Mutating a nanobody against a DUF4142 domain-containing protein

The target is a DUF4142 domain-containing protein from an unclassified Dyadobacter: MKIATYTLITIICLSSLSCTLNEPPVPPEIDKQFVRSASDLNLLCMRAGETALNRSTAPDLRRYAGESVAFANAMNRELIALGWQKRIPVKELSDAGTGKIDSLRAEPGESFDAAFMEMVVTAHYDLVAVYEMEVASGQDMSIRAWARTKLPIIRENLEKAILVKDSI

The starting nanobody, numbered sequentially along its chain: EVQLVESGGGLVQPGGSLRLSCTTSTSLSDLHIMGWYRQAPGKQRELVASITRFGNTGYADSMKGRFTISRDNARNTVFLEMNNLTTEDTAVYYCNADLRSRRPLVADYWGQGTQVTVSS

Co-folded model of the target and the binder:
């Protein structure tokens, strides 16, 4: 249905200077970048937490890692749904994120827990910054409102990550 | 240590435009947030614009629509495009790089500033 509609409209537009195409609005770049960067950071945290569950033997760290994976997964499901509604497809983990996970997997056993927590704290500083910028400057009102709703828990998760990092 | 060098400041007439540059000694992807701040004589330093290493941008309310922050990773440079300048935009503009940790391991880095003067 939609493909046929676009094809017909496109043909008509090629025959006139003022032909209008009935295309959905392009999502604002600020909001598109938010959805994609927030999702990339969630995926990084998920992969890092999964790695920690395979590598760390410290019970408190393993509990934290499991909670972190669950939270990042839930947040990413919400971002995927929001992105679908706004025509912003969520992508796979970035090449930079994949490289960070590869480096984490290569960490020697005695330095693994510290490297994991450093990565997670760094990712949460990035998440807070990304959410704060969407709240301040986002142009899509529903994405901006969603980010505003989540920002307090994102900030709490940063504080939790710092406390866990300091305890190891 | 990260070094930040601002350039592009100067004298401009009201209504004019100016582009500030901030070149960093390290890859922009290693810096969480880059930003522009400004300080007029006798006033507090205030945020103008920020950009994350993912390209997310934020602006102070009074700058929206007139100023644009952007980045060029290949040149390790962050830009501030300033349009429709008024005398109220006269200030020293500072580049800031935030390699943020709540721990004392990493602190904010600041450039030395570049003067922007809007006057006829």

All structures and outcomes here are predictions from computation, and none has been checked by experiment.

The first design carries p.Asn56Ser in CDR2 and ranks far worse than the starting nanobody, which serves as the reference. Asn56 hydrogen-bonds to the target's Ser37 and rests against Val130 and Met133. Serine is polar too but may be too short to reach them, and no reliable binding pose emerges.

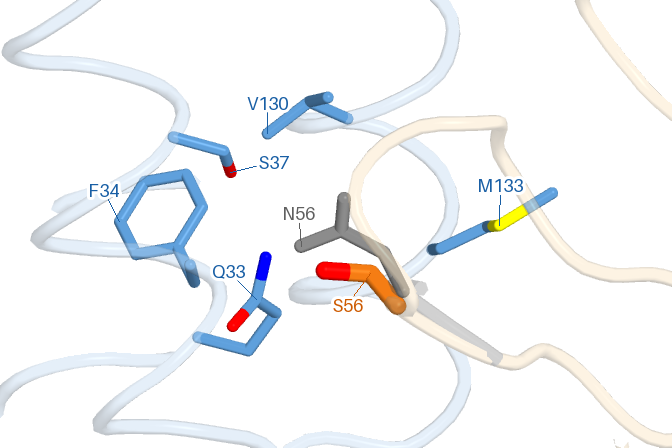
p.Asn56Ser overlaid on the reference pose near target Ser37, Val130 and Met133, with the old side chain gray, the new one orange and target residues blue. Each close-up shows one of several predicted models, with close polar atoms joined by dashes; a bond that most other predictions lack is treated as absent in the text.

With p.Asn56Glu, predicted affinity falls sharply and the placement is again uncertain. Glutamate is longer and charged, probably a poor match for the nonpolar surface of target Val130 and Met133.

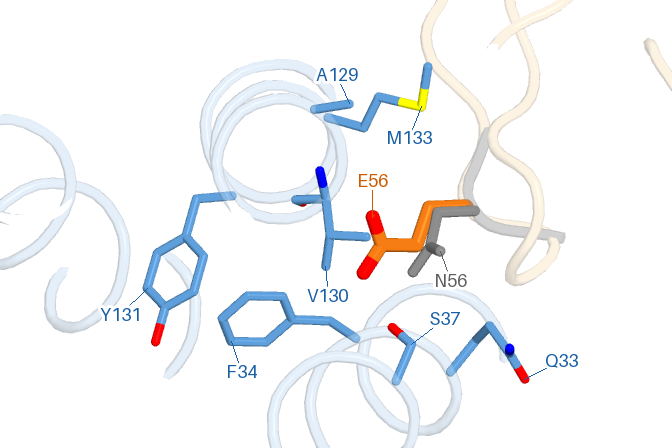
p.Asn56Glu overlaid on the reference pose beside target Ser37, Val130 and Met133.

In CDR3, p.Arg102Asp is expected to hurt badly. Arg102 lies against the target's Glu159 and forms a salt bridge with it. Aspartate would turn that attraction into repulsion, which may be why the design finds no dependable pose.

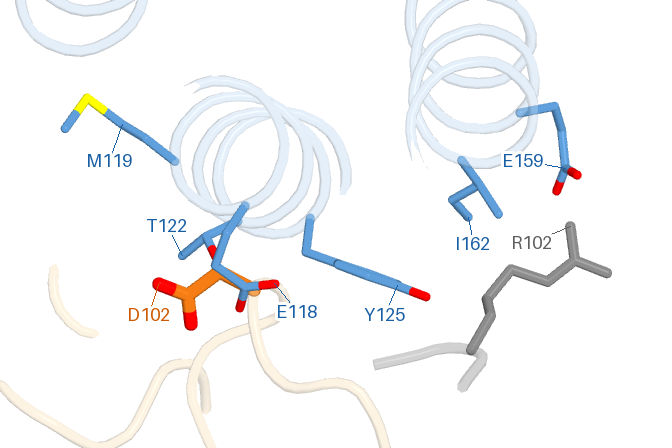
p.Arg102Asp overlaid on the reference pose near target Tyr125, Glu159 and Ile162.

Next door, p.Ser101Ile ranks much worse. Ser101 only grazes the target's Tyr125, yet with isoleucine the complex cannot be modelled convincingly. So light a contact does not explain the loss, though a branched side chain might disturb the loop.

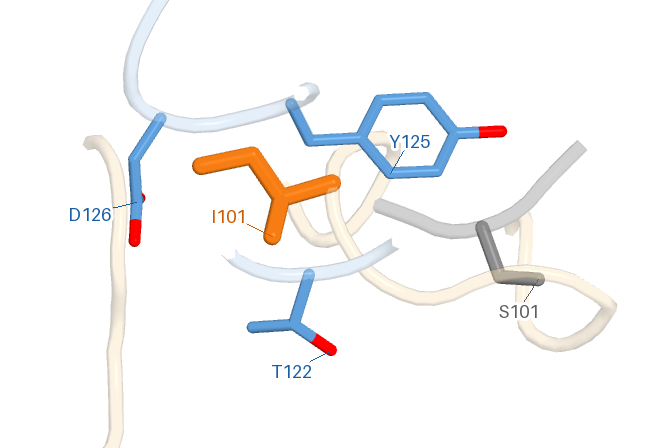
p.Ser101Ile overlaid on the reference pose near target Thr122, Tyr125 and Asp126.

Back in CDR2, p.Phe54His lowers predicted affinity steeply. Phe54 sits against target Ser37, Leu41 and Asp126 and has a backbone hydrogen bond to Gln33. Histidine yields no trustworthy pose, perhaps because its ring is too polar for this spot.

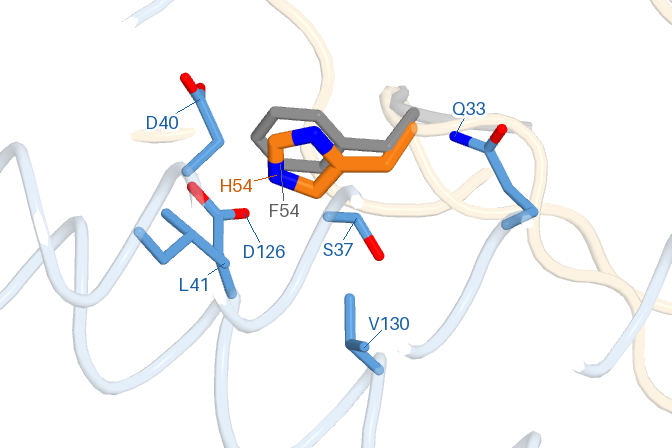
p.Phe54His overlaid on the reference pose among target Gln33, Ser37, Leu41 and Asp126.

The p.Phe54Gly design also ranks far worse, with no clear placement. Glycine removes the side chain that covered target Ser37, Leu41 and Asp126, and it may loosen the loop as well.

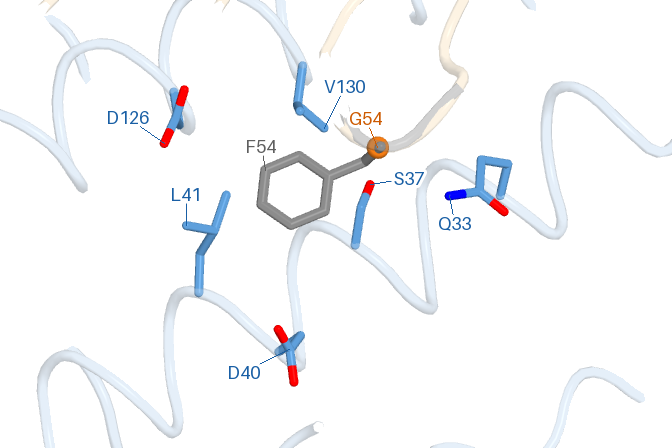
p.Phe54Gly overlaid on the reference pose near target Ser37, Leu41 and Asp126.

For p.Arg102Leu, the predicted drop in affinity is large and the pose doubtful. Leucine offers bulk but cannot pair with target Glu159. Since neutral and acidic replacements both fare poorly, the positive charge probably matters in this reference.

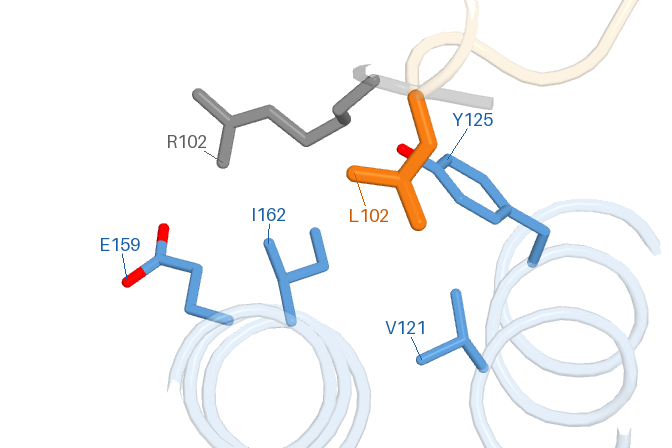
p.Arg102Leu with target Val121, Tyr125, Glu159 and Ile162.

The mutation p.Arg103Asp is expected to hurt severely. Arg103, also in CDR3, forms a salt bridge with the target's Asp166. The new aspartate would face its own charge, a plausible reason why no credible complex is found.

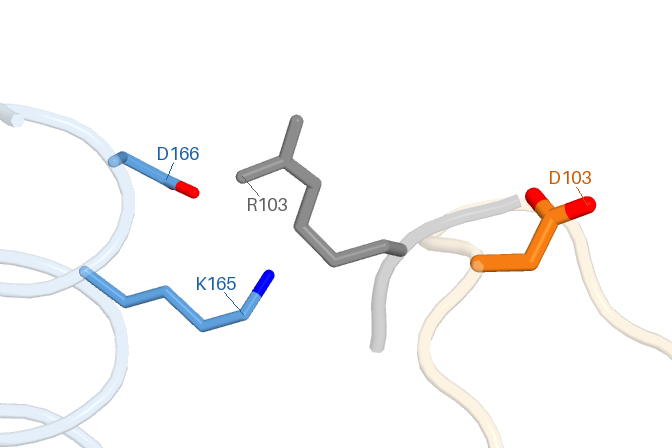
p.Arg103Asp overlaid on the reference pose beside target Lys165 and Asp166.

With p.Phe54Tyr, the design ranks far worse and has no settled pose. Tyrosine adds only a hydroxyl, so the space by target Ser37 and Leu41 may not accept extra length or polarity.

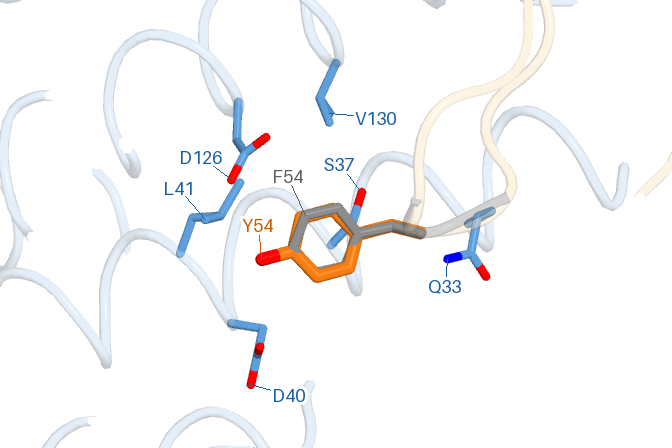
p.Phe54Tyr overlaid on the reference pose near target Ser37, Asp40 and Leu41.

With p.Phe54Ile, predicted affinity rises sharply, and this design becomes the reference. Isoleucine keeps contact with target Asp126 and gains Val130, while giving up Ser37, Leu41 and the bond to Gln33. A compact, greasy side chain seems to suit this helical surface better than a ring or an empty space.

The surrounding contacts shift too. The nanobody's Thr57 now makes a backbone hydrogen bond to target Gln33, Asn56 stops leaning on Val130 and Met133, and Tyr59 loses its backbone bond to Ser137. The nanobody's Asp98 also comes close to the like-charged Glu132 of the target. The gain may therefore reflect a better overall seating despite some local costs.

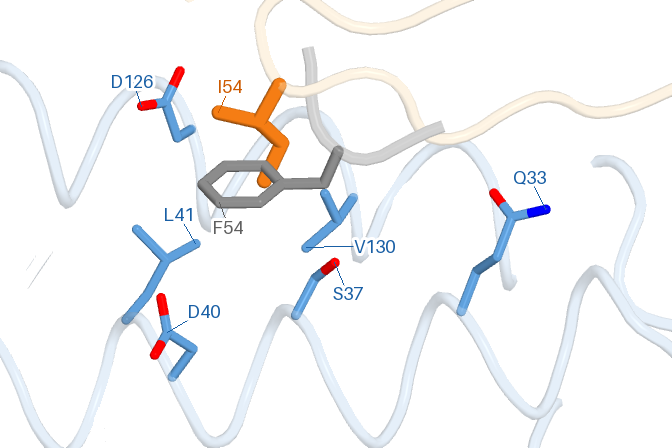
p.Phe54Ile with target Gln33, Ser37, Leu41, Asp126 and Val130.

Made on this new reference, p.Arg53Met ranks far worse. Arg53 in CDR2 forms a salt bridge with target Asp126, although it also sits near the positive Lys100. Methionine would remove both interactions and gives no reliable pose, suggesting that the attraction outweighs the repulsion.

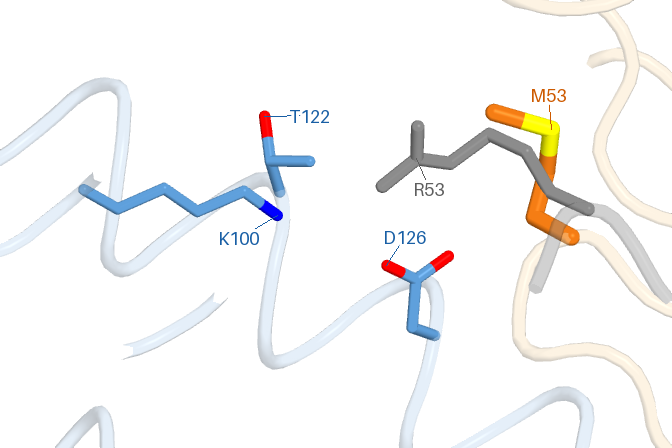
p.Arg53Met overlaid on the reference pose near target Lys100, Thr122 and Asp126.

In CDR1, p.Met34Val is expected to help, and it joins Ile54 in the reference. Neither methionine nor valine touches the target consistently, so contacts do not explain the gain. An indirect effect on how the loop is supported is possible.

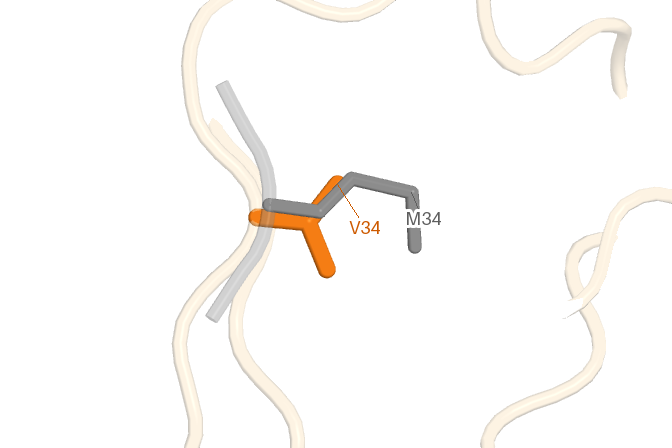
p.Met34Val, with no target residue close enough to be drawn.

Predicted affinity falls with p.Arg100Phe in CDR3, and the reference stays unchanged. Arg100 lies against target Tyr125; phenylalanine keeps that contact and adds Thr122, while the nanobody's Arg53 is no longer close to target Lys100. These changes look favorable and leave the result unexplained, a reminder that extra contact need not mean a better design.

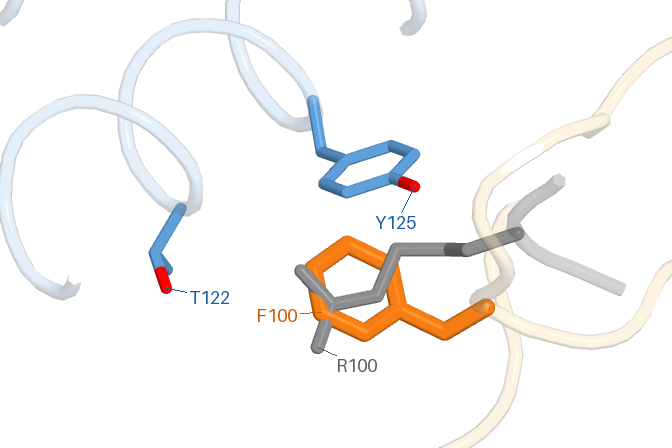
p.Arg100Phe beside target Thr122 and Tyr125.

The p.Gly58Ala design ranks better and becomes the reference, keeping Val34 and Ile54. Gly58 in CDR2 only brushes target Ile30, Met133 and Ser137, whereas alanine rests against Met133. Its methyl group probably fills a small nonpolar gap and may also stiffen the backbone.

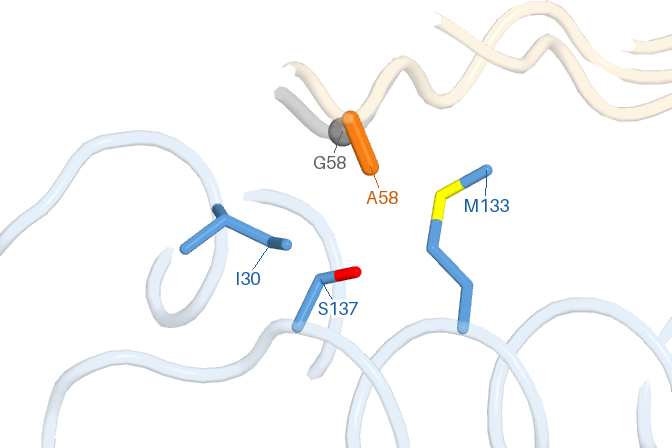
p.Gly58Ala near target Ile30, Met133 and Ser137.

On that background, p.Asn56Gly is expected to hurt greatly. In the current reference, Asn56 hydrogen-bonds to target Ser37 and the backbone of Gln33, and it nestles against Gln33 and Val130. Glycine keeps only faint contact with Gln33 and Met133, so losing the amide's bonds is the likely cost.

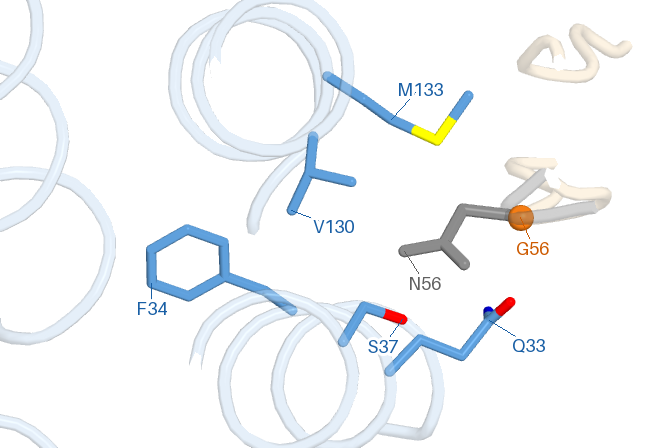
p.Asn56Gly with target Gln33, Ser37, Val130 and Met133.

After p.Asn56Tyr, predicted affinity is much lower. Tyrosine leans on target Ser37 but makes none of asparagine's hydrogen bonds, and the nanobody's Arg53 again ends up away from target Lys100. With smaller, larger and charged replacements all ranking far worse, the site appears to need a neutral amide of asparagine's size.

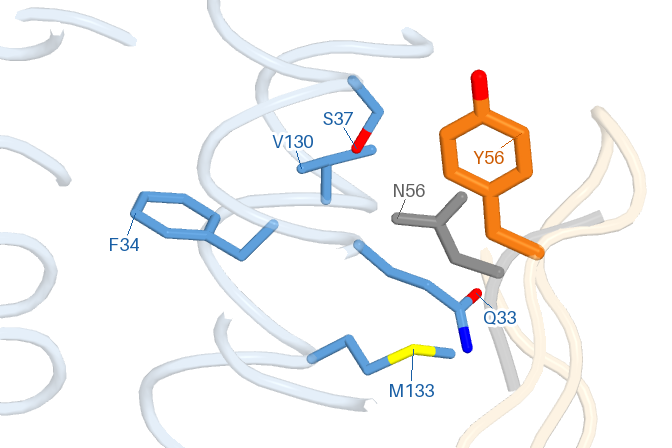
p.Asn56Tyr with target Gln33, Ser37, Val130 and Met133.

The reversion p.Ile54Phe ranks far worse and is not kept. Isoleucine's fit against target Asp126 and Val130 gives way to an uncertain pose. The preference for isoleucine thus holds with Val34 and Ala58 present.

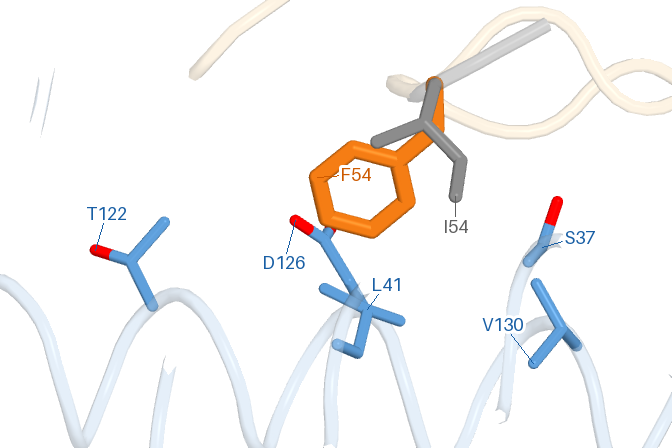
p.Ile54Phe overlaid on the reference pose near target Ser37, Leu41, Asp126 and Val130.

The best design overall carries p.Met34Val/p.Phe54Ile/p.Gly58Ala, ranks far better than the start and has a confidently predicted interface.

Its sequence is: EVQLVESGGGLVQPGGSLRLSCTTSTSLSDLHIVGWYRQAPGKQRELVASITRIGNTAYADSMKGRFTISRDNARNTVFLEMNNLTTEDTAVYYCNADLRSRRPLVADYWGQGTQVTVSS

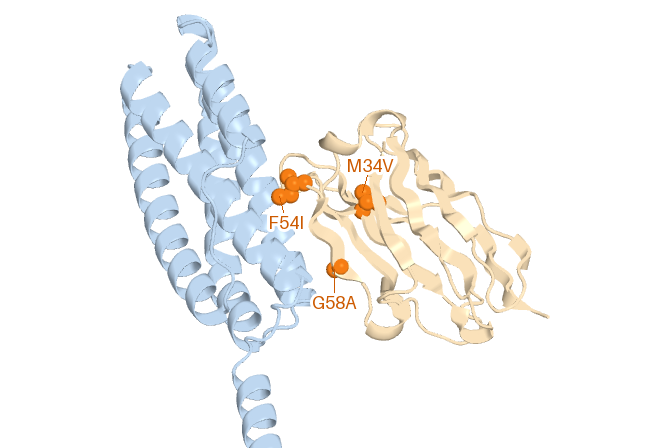
The whole final complex, with the target pale blue, the nanobody pale orange and the side chains that differ from the start as orange spheres.

The predictions favor a binder whose CDR2 covers the target's helical patch of Ala129, Val130 and Met133 with modest side chains: Thr52 against Ala129 and Met133, Ile54 against Asp126 and Val130, and Ala58 against Met133. They also favor precise polar contacts, with Asn56 bonding to target Gln33 and Ser37 and Thr57 making a backbone bond to Gln33. In CDR1, His32 and Ile33 both meet target Ala129, and His32 bonds to Glu132, though neither was varied. Val34 is preferred without any steady contact.

The target's acidic residues appear to call for positive partners. Arg53 pairs with target Asp126, and Arg103 now pairs with Glu159, while Arg100 lies against Tyr125. Arg102 has no notable contact in the final model, so the case for it rests on the starting design. The predictions argue against rings or glycine at nanobody position 54, any of the tested replacements for Asn56, phenylalanine at 100, isoleucine at 101, and removing or reversing the charge at 53, 102 or 103.